# Design review: a minibinder for an Actinomycetes RNA methyltransferase

The binder covers a patch of beta strands and flanking loops on an RNA methyltransferase from Actinomycetes. The strands present methionine, leucine and tryptophan among charged side chains. One loop carries a phenylalanine, and another carries a pair of methionines.

Target sequence: MAYDEHLARRIRESTAPHGAAVEKPMFGGLGFLLDGHLAVCAGHAGDLLVRVAAADLDDLLVDGAVEPMTMAGRRSRTWARVAASAVEDDDVLDRWVARGVASARAQPLER

Starting binder sequence: SKEEDARVSKMPLTAKEFEKFLAKFKKLNPDLVKKQKALIKRLIRRAKKDGKITAKDIAKDAAEMEDPKDDSIGDLRLPLYLGFRHVVMQ

Modelled complex:
Amino acid sequence: MAYDEHLARRIRESTAPHGAAVEKPMFGGLGFLLDGHLAVCAGHAGDLLVRVAAADLDDLLVDGAVEPMTMAGRRSRTWARVAASAVEDDDVLDRWVARGVASARAQPLER
Amino acid sequence: SKEEDARVSKMPLTAKEFEKFLAKFKKLNPDLVKKQKALIKRLIRRAKKDGKITAKDIAKDAAEMEDPKDDSIGDLRLPLYLGFRHVVMQ
Repeated sequence: MAYDEHLARRIRESTAPHGAAVEKPMFGGLGFLLDGHLAVCAGHAGDLLVRVAAADLDDLLVDGAVEPMTMAGRRSRTWARVAASAVEDDDVLDRWVARGVASARAQPLER
Repeated sequence: SKEEDARVSKMPLTAKEFEKFLAKFKKLNPDLVKKQKALIKRLIRRAKKDGKITAKDIAKDAAEMEDPKDDSIGDLRLPLYLGFRHVVMQ
């Protein structure tokens, strides 16, 4: 499978209180969309990808379990990678998912 | 990791491999592809002209077509990168 199914189930349960998430399978993961925008992704290695506000990213990187997502040699300003070991606790996962949802909802509404 | 991303970003697909990847990507992500057909066509043309394409090429073409008022390319960039990375690492 292209993503960690256990993490995907946990994210699905974590997103349910926030509203109807749309799930989009990808080669390298499973994306969860709120209001037409990606909020979080379950990666194939069990890592969590979280959409963040660009203004918050530097503060979040102080936590050693958080890295910026690097894409083709460039640091993303709005995607953070959180190690699987850092989200084993459901409360921690829920806080990251809530952050991703809030960031996705801060985007313009999908037309 | 940064080191893995740097290595992967230079790994090519041939034009034929890239079109096969895009066919499967489109089946999985039809709405995202519809919003960015111009970028997809540009990438196919680059791959055919050069005989190959890398994640670095994709990032360059995407950046040149970015519209700061339209977030839809941001919703495409991550899944496209992850998918391309997945294929080149196999």

All structures and binding outcomes here are computed predictions, not measured values.

The starting design, a helical protein of 90 residues, is the first lead. Its helix 5 lies across the strands, helix 2 meets target F27, and helix 1 reaches the loop around target A72. Each candidate is built on the current lead and compared with it. Target residues are labelled as such, and all others belong to the binder.

## Helix 5 and the loop after helix 2

The first candidate swaps H to Y at position 86, in helix 5, and the calculation favors it. The histidine rests against target F27, while the tyrosine keeps that contact and also reaches target A2. The longer aromatic side chain probably covers more of this edge of the site. Y86 is carried forward.

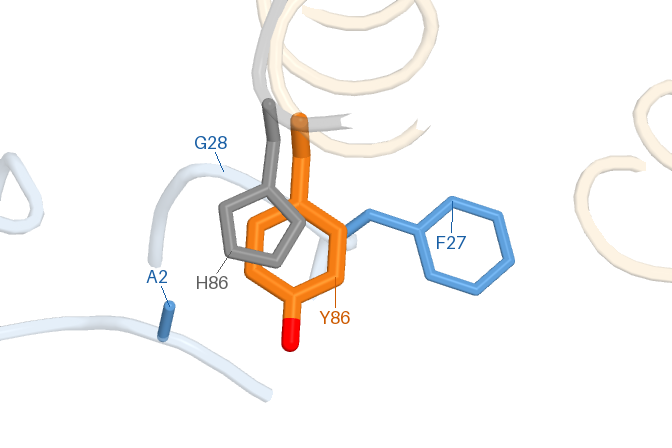
H to Y at position 86, with the old side chain in gray, the new one in orange, and target A2, F27 and G28 in blue. The close-ups each come from a single predicted structure, whose polar contacts are dashed; some don't hold up in repeat predictions, and the text doesn't count them.

Swapping R to F at position 77, also in helix 5, is disfavored. Either side chain lies against target M71, so the ring gains no new partner. Meanwhile D5 loses its packing against target A72, L78 leaves target L49, and L82 leaves target G28, suggesting a shift in how the binder sits. R77 stays.

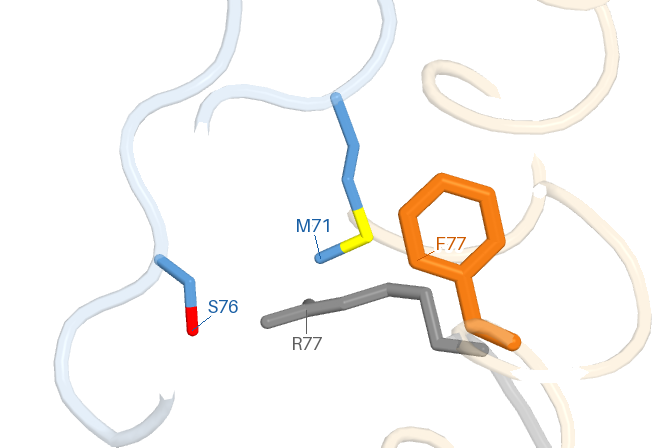
R to F at position 77, beside target M71 and S76.

A candidate combining F to R at position 21, N to F at position 29 and R to N at position 77 is strongly disfavored. In the current lead, F21 of helix 2 meets target F27, loop residue N29 skims target K24, P25 and M26, and R77 meets target M71. The model cannot place the variant reliably, so no single swap can be blamed.

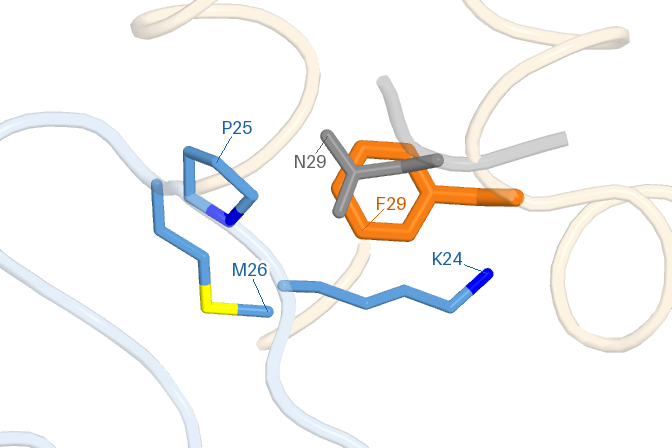
N to F at position 29, with target K24, P25 and M26.

Pairing G to S at position 74 with R to N at position 77 leaves the prediction about level. In helix 5, the glycine only grazes target R51 and W79, whereas serine hydrogen bonds to target T78 and, through its backbone, to target W79. The shorter N77 nearly lets go of target M71. K56, A59 and K60 gain contacts along that target loop while D5 loses much of its hold there, so gains and losses may cancel. Neither swap is kept.

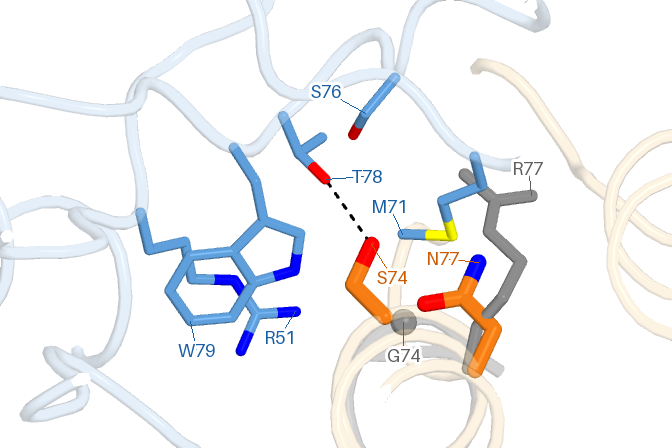
G to S at position 74 and R to N at position 77, among target R51, M71, T78 and W79.

With N to F at position 29 and G to S at position 74, the calculation again shows no clear preference. F29 settles against target K24 and M26, which the asparagine only skims, and S74 makes the same hydrogen bonds as before. Possibly offsetting this, D31 loses its salt bridge to target K24 and L82 loses target G28. The current lead stands.

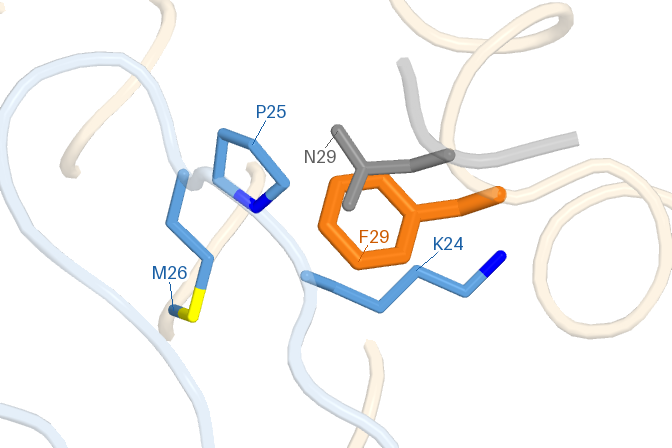
N to F at position 29, alongside target K24, P25 and M26.

## Around target F27 and A72

The set of F to R at position 21, A to K at position 23 and P to V at position 79 is favored by the calculation. R21 keeps the phenylalanine's contact with target F27, and position 23, also in helix 2, has no stable partner before or after. In helix 5, V79 retains the proline's contact with target M26 but not target L38. New hydrogen bonds join D75 to target W79 and R77 to the backbone of target M71. Removing a proline may let the helix settle differently, though this candidate cannot separate the swaps. All three enter the current lead.

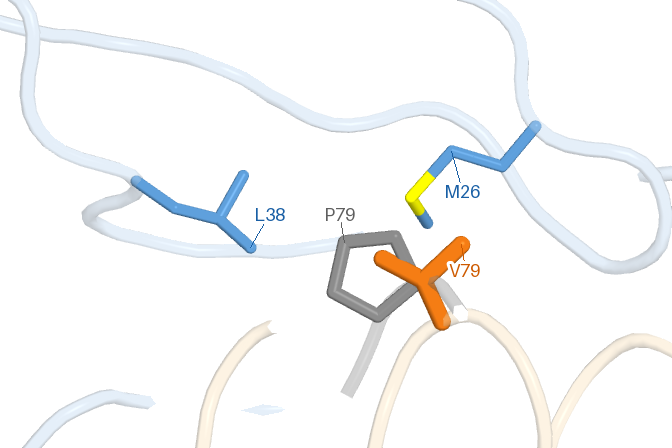
P to V at position 79, with target M26 and L38.

Changing S to M at position 9 together with F to H at position 25 is disfavored. In helix 1, methionine finds only target A72, which serine already touches. In helix 2, histidine gives up the phenylalanine's faint contact with target F27, and elsewhere Y86 loses target M1. The swapped residues gain no partners, but which one carries the cost is unclear.

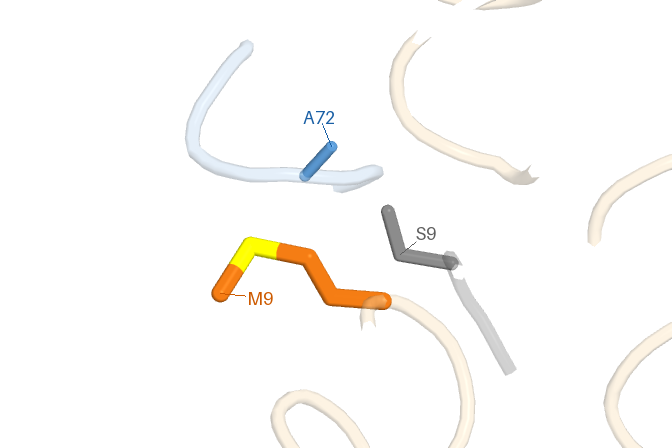
S to M at position 9, next to target A72.

A to L at position 55, in helix 4, is heavily disfavored by the calculation. Alanine just brushes target A72, while leucine reaches target M71. However, D5 loses its packing against target T70 and A72 and its hydrogen bond to the latter's backbone. The added bulk may displace this target loop from helix 1.

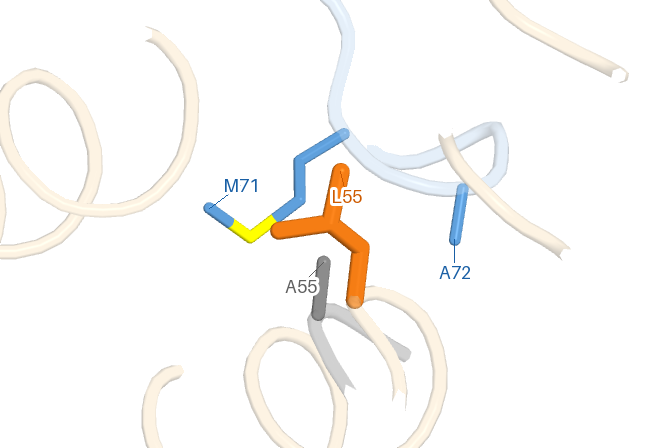
A to L at position 55, near target M71 and A72.

Reverting R to F at position 21 is disfavored, which isolates a benefit of arginine in the current lead. Both residues lie against target F27. With phenylalanine, L28 moves from target P25 to target F27, and R85 loses its salt bridge to target D47. A cation against the aromatic ring may suit this spot, or the benefit may come through the placement of other residues.

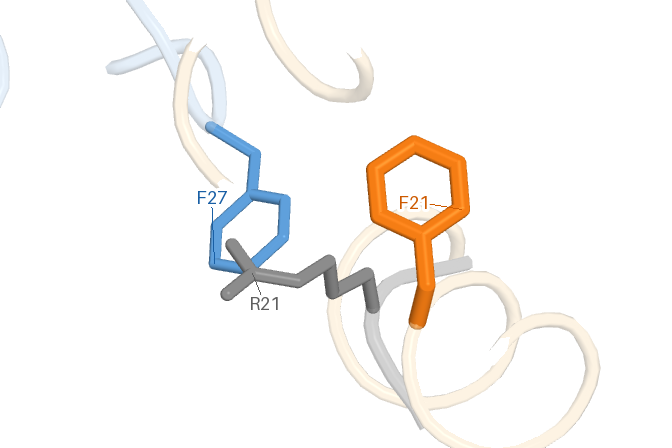
R to F at position 21, with target F27.

## Helix 5 over the strands

For L to H at position 82, the calculation comes out strongly against the swap. Leucine fits against target G28 and L49, and the histidine variant has no dependable binding geometry. A polar ring is probably a poor substitute for an aliphatic side chain at this largely nonpolar spot.

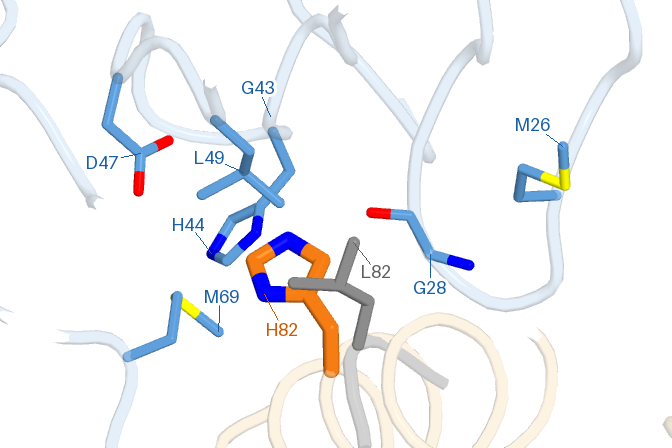
L to H at position 82, amid target M26, G28, H44, D47, L49 and M69.

R to F at position 77, tried again on the newer lead, makes little difference to the prediction. Arginine now hydrogen bonds to the backbone of target M71 and R74, while phenylalanine simply rests against target M71. The contacts do not explain why losing those bonds is tolerated. The swap is not kept, but its differing outcomes suggest that the rest of the binder matters.

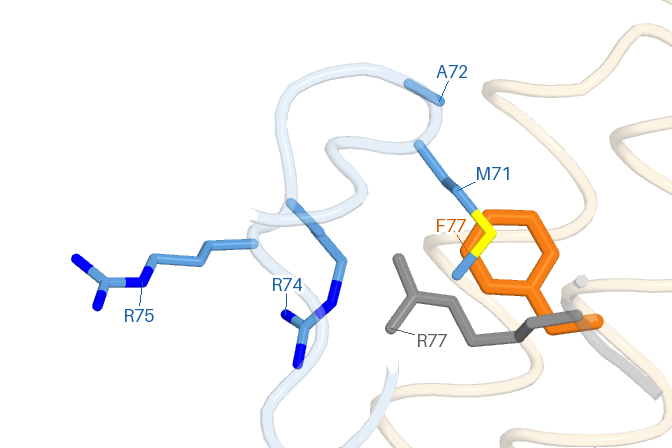
R to F at position 77, beside target M71, A72, R74 and R75.

Together, R to F at position 21, A to K at position 63 and L to W at position 78 are disfavored by a wide margin. In the current lead, R21 meets target F27, A63 of helix 4 grazes target R74, and L78 nestles among target M69, M71 and W79. The variant's placement is uncertain. Tryptophan may overfill that cluster and lysine may repel target R74, while the reversion at 21 is already unfavorable alone.

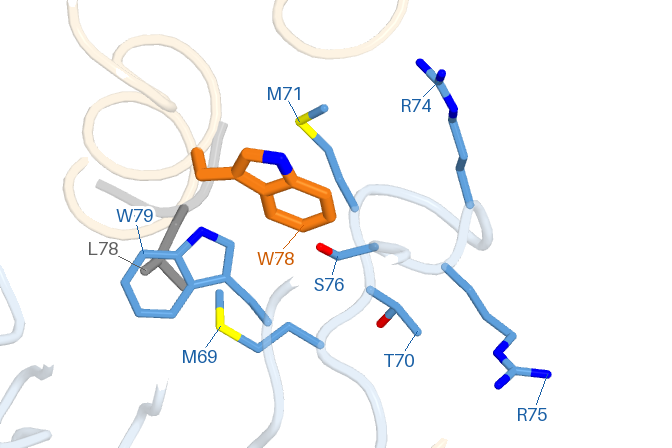
L to W at position 78, with target M69, M71, R74 and W79.

The combination of D to L at position 5, A to Y at position 63 and D to F at position 75 is also strongly disfavored. In the current lead, D5 hydrogen bonds to the backbone of target A72 and G73, while D75 forms a salt bridge with target R51 and a hydrogen bond with target W79. No trustworthy complex emerges for the variant. Nonpolar side chains cannot replace those bonds, a likely cost, although tyrosine near target R74 could contribute.

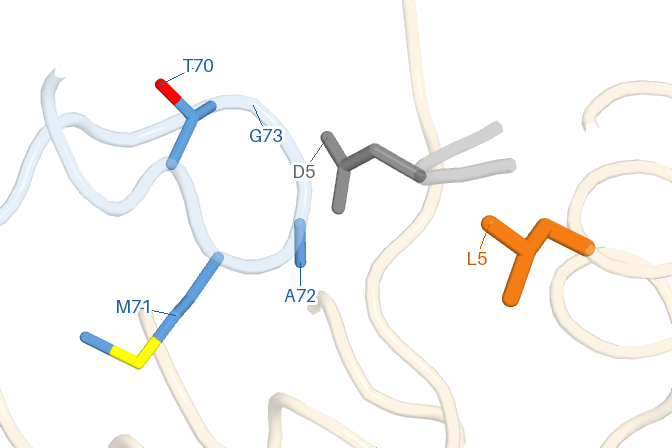
D to L at position 5, overlaid on the current lead's pose, with target T70, M71, A72 and G73.

When L to V at position 78 accompanies Y to E at position 86, the calculation sharply disfavors the pair. Valine keeps target M71 and W79 but falls short of target M69. Tyrosine by now spans target M1, A2, G28 and H44, of which glutamate retains only the glycine. Both swaps reduce coverage, and either could drive the result.

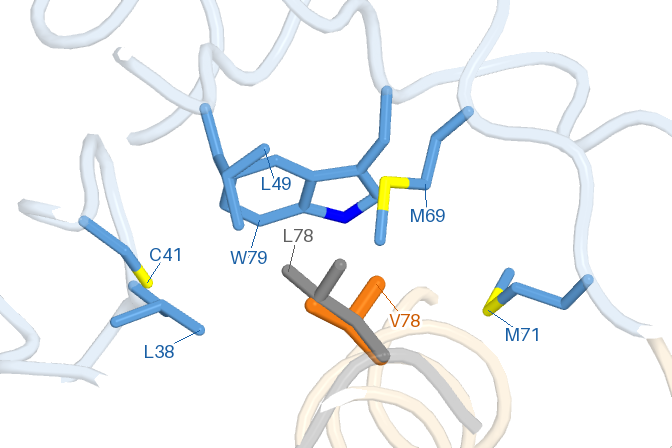
L to V at position 78, among target L38, C41, L49, M69, M71 and W79.

## Along target A72 to W79

A to R at position 59, in helix 4, is strongly disfavored. Alanine sits against target R74, and arginine adds packing and a hydrogen bond to the backbone of target A72. Yet D75 loses its hydrogen bond to target W79, and R77 loses its bond to the backbone of target R74 while lying near that residue's positive charge. Crowding arginines here plausibly costs more than the new bond returns.

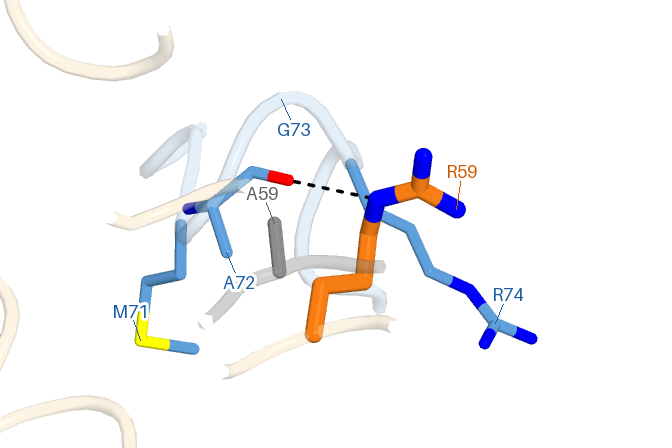
A to R at position 59, beside target M71, A72, G73 and R74.

On its own, G to S at position 74 is heavily disfavored by the calculation. Glycine lightly touches target W79. Serine again hydrogen bonds to target T78, but the backbone bond to target W79 seen earlier is absent, and R77 loses its bond to the backbone of target M71. The earlier neutral results involve a different lead and companion swaps, either of which might mask a cost of serine.

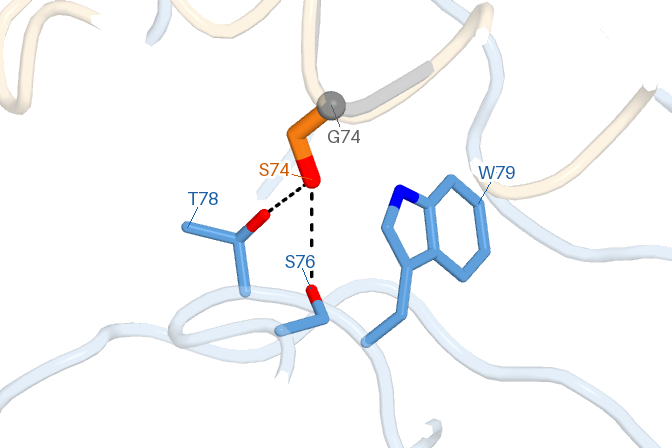
G to S at position 74, with target S76, T78 and W79.

## Along target K24 to F27

Swapping F to G at position 25 and V to L at position 79 is disfavored by a large margin. F25 only brushes target F27 and V79 rests on target M26, while the variant cannot be positioned with confidence. Glycine may destabilize helix 2, or leucine may be too long for the space, and the two effects cannot be separated.

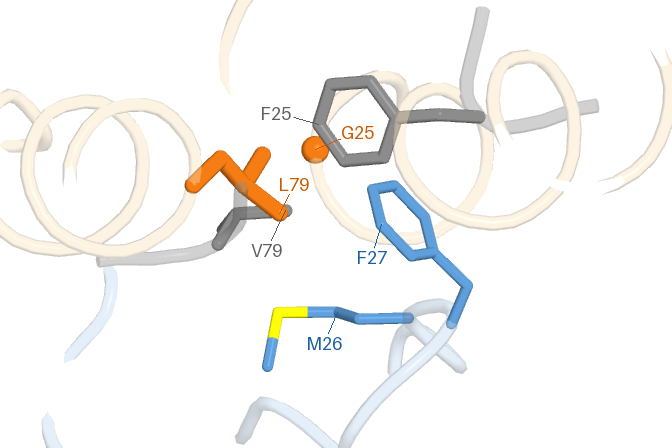
V to L at position 79 and F to G at position 25, overlaid on the current lead's pose, with target M26 and F27.

N to F at position 29 with R to N at position 77 is favored, and both swaps join the current lead. F29 replaces glancing contacts with packing against target K24, M26 and L33, and L28 shifts from target P25 to target M26. N77 stays against target M71 without arginine's hydrogen bonds. The added nonpolar contact is a plausible cause, but neither swap is tested alone. The strongly disfavored earlier candidate with R21, F29 and N77 differs only at positions 23 and 79, so that background matters.

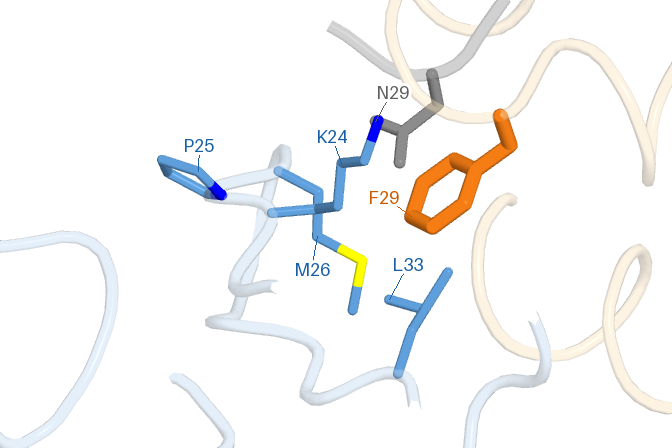
N to F at position 29, with target K24, P25, M26 and L33.

L to H at position 28, in helix 2, is neither favored nor disfavored. Its backbone hydrogen bond to target K24 survives, as such a bond needs no particular side chain. Histidine touches target P25 in place of target M26, while F29 loses target L33 and L82 loses target G28, apparently at little net cost. L28 stays.

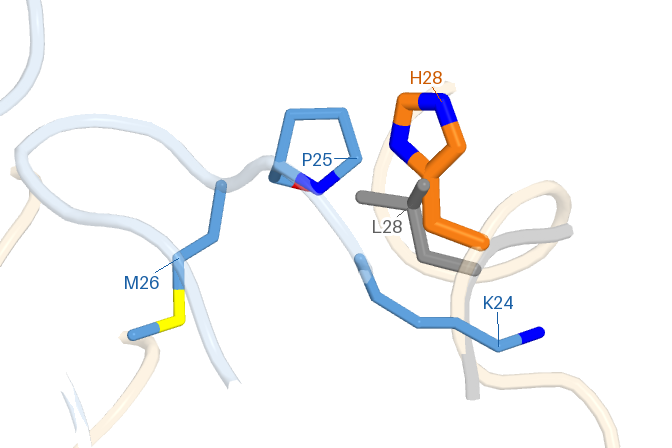
L to H at position 28, beside target K24, P25 and M26.

## What this surface wants from a binder

The best design carries R21, K23, F29, N77, V79 and Y86. The calculation strongly favors it over the start, and its interface is predicted with confidence.

Final binder sequence: SKEEDARVSKMPLTAKEFEKRLKKFKKLFPDLVKKQKALIKRLIRRAKKDGKITAKDIAKDAAEMEDPKDDSIGDLNLVLYLGFRYVVMQ

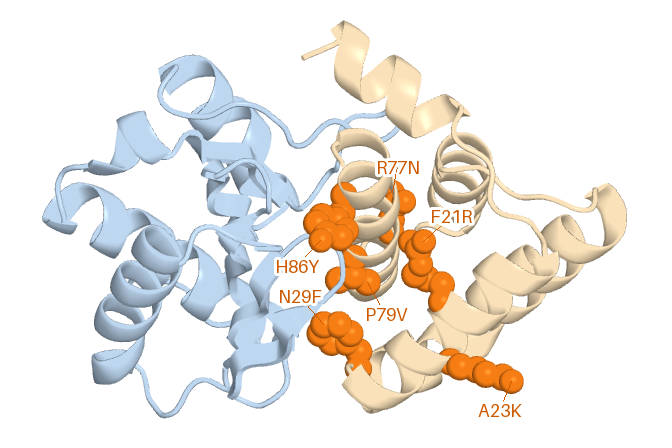
The final complex, with the target in pale blue, the binder in pale orange, and side chains that differ from the start as orange spheres.

The predictions favor a helix 5 with closely fitted nonpolar side chains: leucine at 78 against target M69, M71 and W79, leucine at 82 against target G28 and L49, and tyrosine at 86 reaching target A2 and H44. Y81 adds cover over target M69 and M71, and V79 meets target M26. Acidic residues supply the main polar anchors, with D71 and D75 pairing with target R51 and D5 holding the backbone of target A72 and G73. Further salt bridges join E66 to target R77 and R85 to target D47.

Beside target F27, the predictions prefer arginine to phenylalanine at 21. They also favor an aromatic residue at 29 paired with asparagine at 77, once K23 and V79 are present. Position 28 tolerates histidine as well as leucine.

The calculations argue against bulk at 55, arginine at 59, serine alone at 74 and a polar ring at 82. With less certainty, because the swaps come in groups, they discourage resizing L78, enlarging V79, replacing F25, putting an acid at 86, and making D5 or D75 nonpolar. A new contact on this surface is best judged by what happens to the existing ones, since several disfavored swaps gain locally while loosening anchors elsewhere.